Mutating a minibinder against a Treponema DUF6998 protein

The target is a DUF6998 domain-containing protein from an unclassified Treponema, possibly one domain of it.

Target sequence: MIRAYLENKGFPIVPFDTQITAQGLARNLTVVTNNKGINMEFNFDFLVSLWKKYNNASYLLTSAMGGTANEVGEFAEILVGKYYNAEQLPASNKSADLKTKDGRLIQVKSRKIDRLKTTSLNVIRSWDFDILVVVLFDKEGNILKAIEIDSRTAEKLSSPNKYQNGKILTTNHELLNNKNSKDITQDLQNILDNKDSITKNALENNTTITCFDIV

Starting binder: MRRRDRNGRRRYQFTLRRGDRRITITAYARNDRRLTFFTMLIVVFAVEVFDSDDFVVTVREVE

All structures and effects on binding described here are computed, not measured.

Under I25L and V49L, the predicted affinity stays about level, so the starting binder remains the baseline. In the binder's second strand, I25 lies against target M40, F42 and F46, whereas leucine only grazes F46. In the helix, L49 keeps valine's contact with target L203.

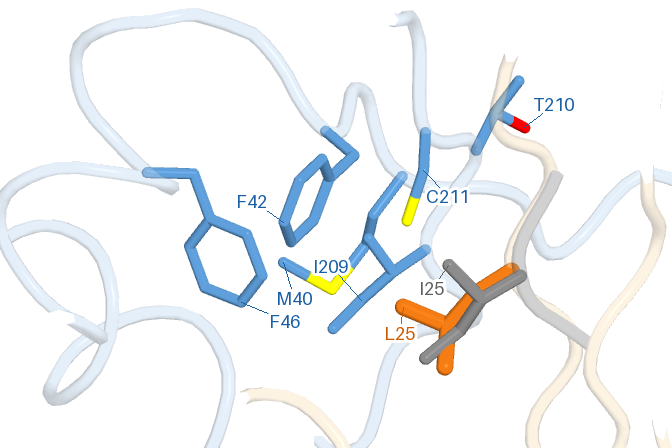
I25L near target M40, F42 and F46, with the old side chain gray, the new one orange and target residues blue. Throughout, dashed lines are the polar contacts of just the one model drawn; the discussion ignores those that don't recur across predictions.

Consider R33F, F37W and E48N, helix mutations that together worsen predicted binding. The baseline has salt bridges from R33 to target E74 and from E48 to target K53, while F37 nestles against target W51 and F75. The variant cannot be placed reliably, perhaps because it loses both charges and enlarges a fitted ring.

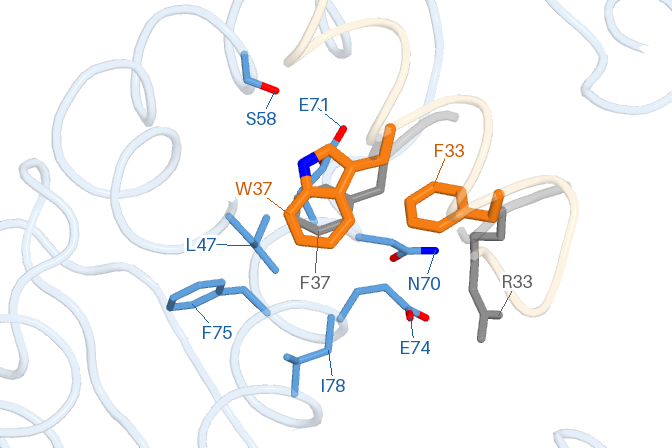
F37W and R33F near target E71, E74 and F75.

For A27S, R34K and V47P, the predicted result is a large loss, with no dependable pose. Strand residue A27 touches target F42, and helical R34 bridges target E74 and E77 and hydrogen-bonds to Q88. Lysine may not reproduce that network, and proline at 47 may disrupt the helix.

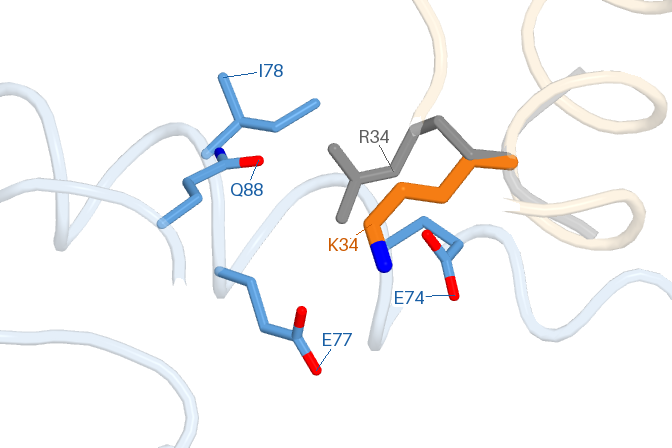
R34K, overlaid on the earlier pose, near target E74, E77 and Q88.

Predicted binding after I25K and R30K is weaker, and the pose shifts. In the loop before the helix, K30 keeps arginine's salt bridge to target E77 but loses its hydrogen bond to the L89 backbone. K25 gives up most of isoleucine's hydrophobic contact, a plausible cost.

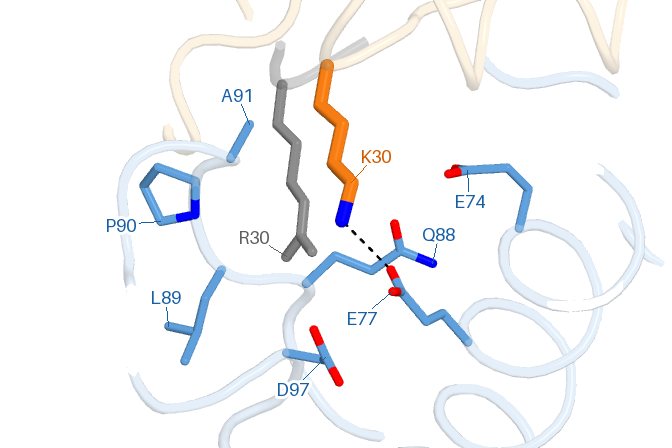
R30K near target E77, L89 and A91.

Under L41I and D53E, the predicted affinity rises, and this variant becomes the baseline. As the pose adjusts, helical I41 keeps leucine's contacts with target L47, L50 and Y54 and adds F42 and F46. Loop residue 53 lets go of target I2, so better hydrophobic packing at 41 is the likelier explanation.

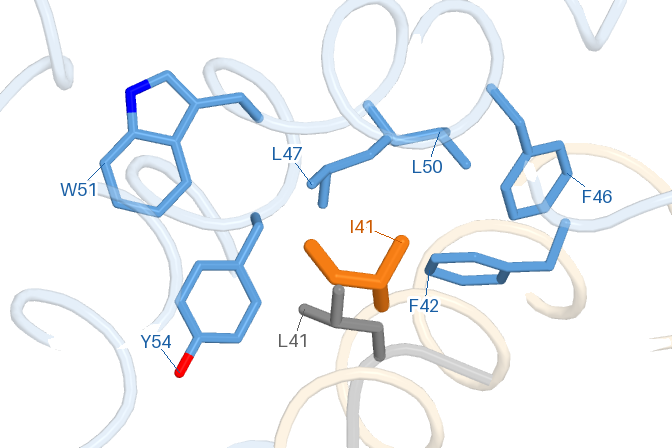
L41I among target F42, F46, L47, L50 and Y54.

Consider I23E and I41F, which greatly worsen predicted binding and leave the pose uncertain. Strand residue I23 rests on target I38 and M40, a nonpolar surface ill suited to glutamate. Phenylalanine may also be too large for the space I41 fills.

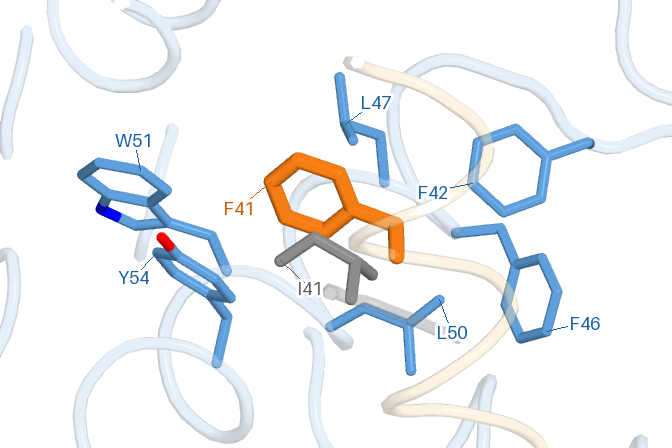
I41F near target F42, F46, L50 and Y54.

For the helix mutations R34G and M40F, the prediction is a large loss, without a reliable pose. Glycine removes the salt bridges to target E74 and E77 and tends to loosen helices. Phenylalanine puts a rigid ring where flexible methionine meets target Y54, M65 and G67.

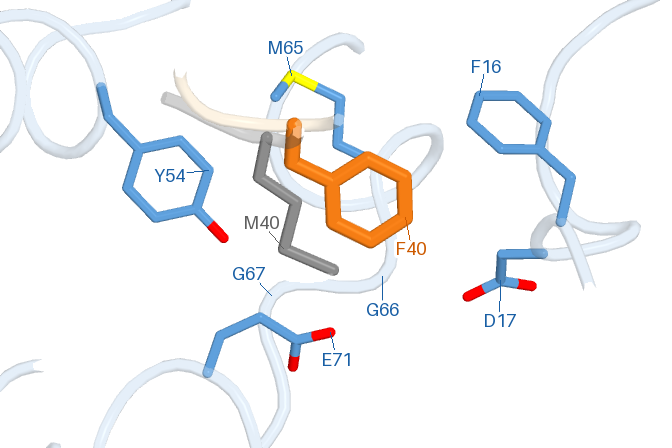
M40F near target Y54, M65 and G67.

Predicted binding after A27E and D51P is about the same, and the baseline stands. E27 touches target F42 as alanine does, and loop position 51 makes no lasting contact either way. The pose shifts and binder T26 loses its backbone hydrogen bonds to target M40 and F42, so the contacts leave the tie unexplained.

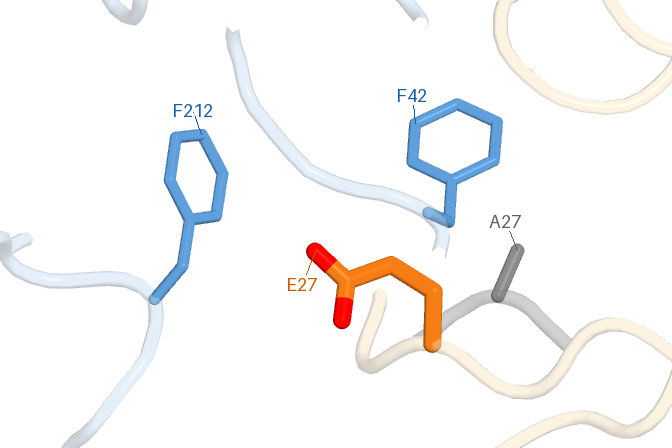
A27E near target F42.

Under R33A and M40K, both in the helix, the predicted affinity moves upward, giving a new baseline. R33 by now only brushes the target, so alanine sacrifices little. K40 preserves methionine's contacts with target Y54 and M65 and adds a salt bridge to E71. A long carbon chain with a positive tip seems to suit this mixed surface.

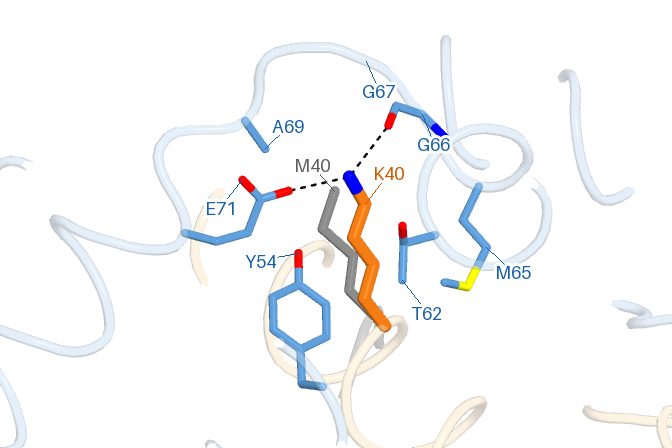
M40K near target Y54, M65 and E71.

Consider A33G and K40Y, which worsen predicted binding. Tyrosine still lies against target Y54 and M65 and reaches A69, but the salt bridge to E71 disappears, consistent with the charge being useful. Glycine, like alanine, hardly meets target E74, though it may destabilize the helix.

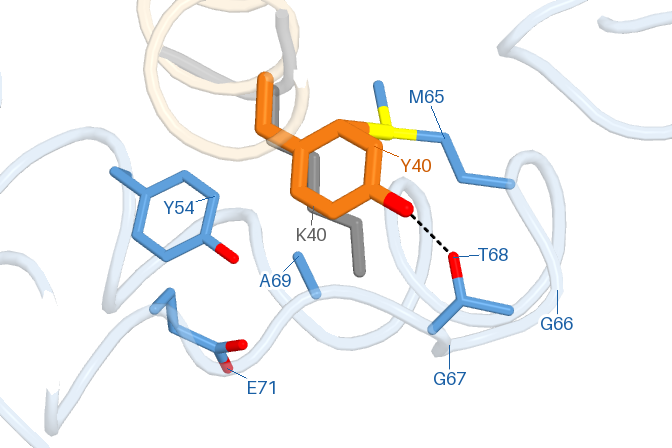
K40Y near target Y54, M65 and E71.

For V49D and E53P, the predicted result is a large loss. In a shifted pose, residue 49 trades its contact with target N206 for glancing ones with R27 and L29. Proline, which has no backbone NH, loses the hydrogen bond from E53 to target R3, along with the contact with I2. Either mutation could be responsible.

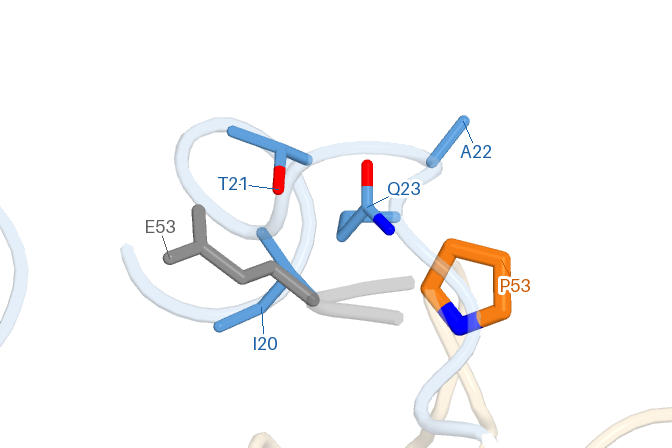
E53P, with the old binder overlaid on the new pose, near target I20, A22 and Q23.

Predicted binding after R30K, E48D and V59P is stronger, and all three enter the baseline. K30 and D48 retain the salt bridges to target E77 and K53, while third-strand position 59 stays peripheral. The gain may come from the shifted pose, in which binder K40 adds contact with target L61 and a hydrogen bond to T62. R30K has now appeared in both a loss and a gain, so its own effect is unclear.

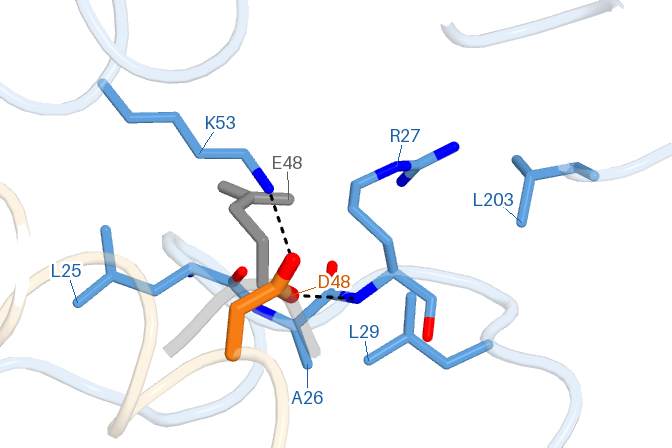
E48D near target K53 and L203.

Under R34D and F37H, the predicted affinity falls sharply, and no convincing pose emerges. Aspartate puts a negative charge where arginine pairs with target E74 and E77. Histidine is smaller and more polar than F37, which sits among target L47, W51, Y54 and F75. Both probably fit poorly.

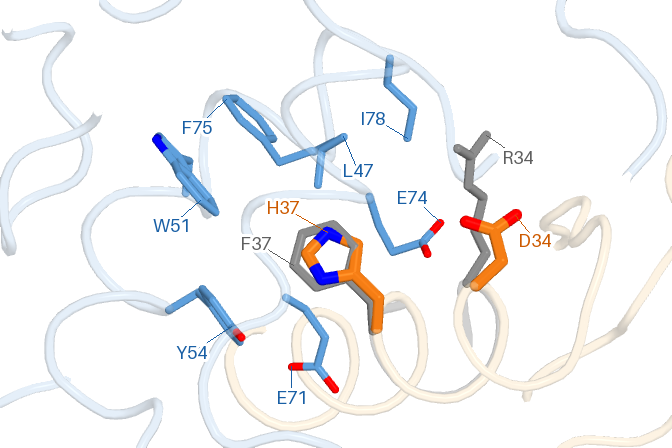
F37H and R34D, overlaid on the earlier pose, near target W51, E74 and F75.

Consider R21N and F45M, which lower the predicted affinity. Strand position 21 goes from no steady contact to skimming target V31. In the helix, M45 keeps phenylalanine's contacts with target F46 and L50 but exchanges target M40 for I198, suggesting that the ring fills this site better.

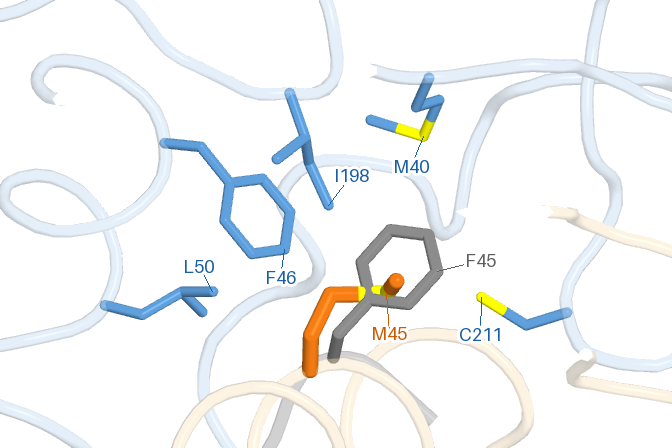
F45M near target M40, F46, L50 and I198.

For the helix mutations L35A and F38L, the prediction is a large loss. F38 spans target F42 and I78, whereas leucine reaches only F42. A35 gains contact with target F11, but the pose shifts and binder F37, T39 and K40 all lose packing. The larger ring may help seat the helix.

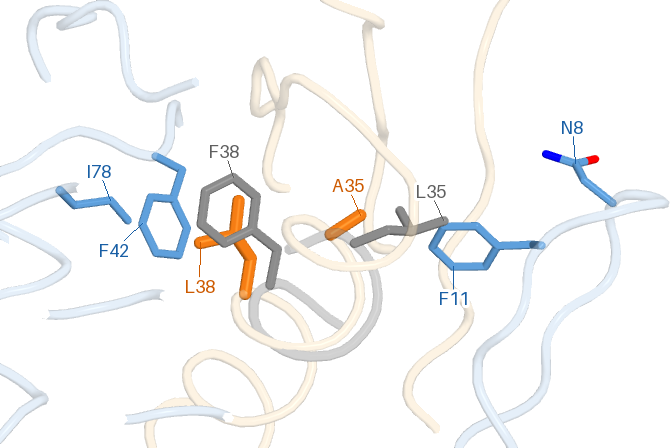
F38L and L35A near target F11, F42 and I78.

Predicted binding after R22K and V49S is weaker. K22 gains a backbone hydrogen bond to target I38, which arginine only brushes, and neither residue at 49 holds a contact. Those contacts do not explain the loss, although the shifted pose costs binder K40 a hydrogen bond to the target T68 backbone.

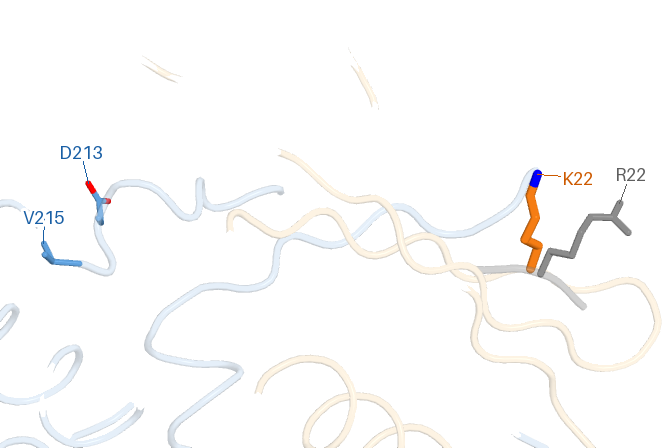
R22K near target D213 and V215.

Under the helix mutations F37I and V47W, the predicted affinity drops steeply, leaving no trustworthy pose. Isoleucine probably cannot reproduce the ring's broad contact with target W51, Y54 and F75. Tryptophan also adds considerable bulk where valine just grazes target I2.

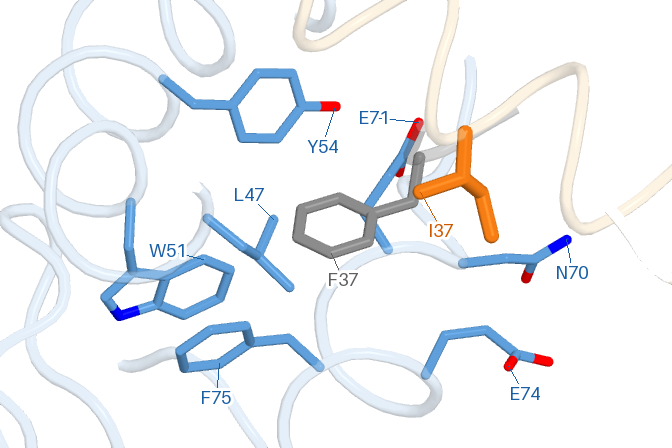
F37I near target W51, Y54 and F75.

Consider N7Y, T39I and V49F, which worsen predicted binding. Loop position 7 stays marginal, near target Q88. As the pose shifts, F49 finds target I38, while helical I39 keeps threonine's contact with target M65 but loses L6. Added hydrophobic bulk does not by itself ensure a better fit.

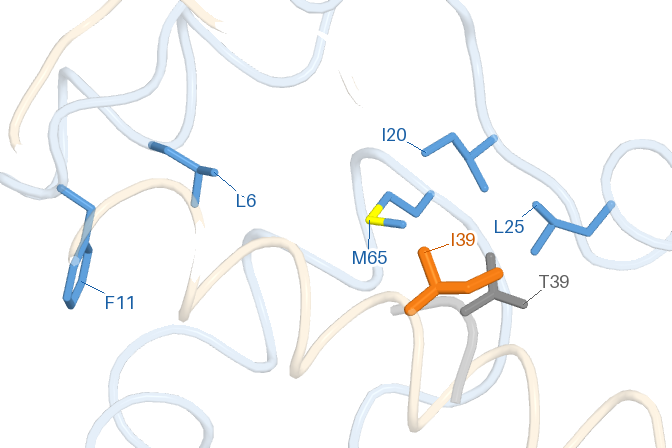
T39I near target L6 and M65.

The best design overall carries R30K, R33A, M40K, L41I, E48D, D53E and V59P. It is predicted to bind far better than the starting binder, with a confidently modelled interface.

Final binder: MRRRDRNGRRRYQFTLRRGDRRITITAYAKNDARLTFFTKIIVVFAVDVFDSEDFVVTPREVE

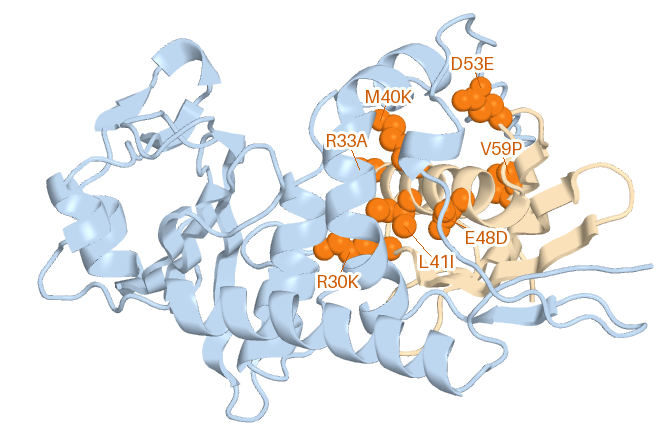
The final complex, with the target pale blue, the binder pale orange and side chains that differ from the start as orange spheres.

Every variant changes several residues, so preferences at single positions are inferences. The predictions favor a helix with a fitted hydrophobic face: phenylalanines at binder positions 37, 38 and 45 and isoleucine at 41, covering target F42, F46, L47, L50, W51, Y54, F75 and I78. Alongside it, a strand pairs through binder T24 and T26 with the target backbone at I38, M40 and F42, with nonpolar side chains at 23 and 25.

Around this core, the predictions favor complementary charges: arginine at binder position 34 for target E74 and E77, lysine at 40 for E71, a positive residue at 30 for E77, and an acidic one at 48 for K53. They disfavor variants that replace R34 or the core phenylalanines, put rings at 40 or 41, charge positions 23 or 25, or bring glycine or proline into the helix.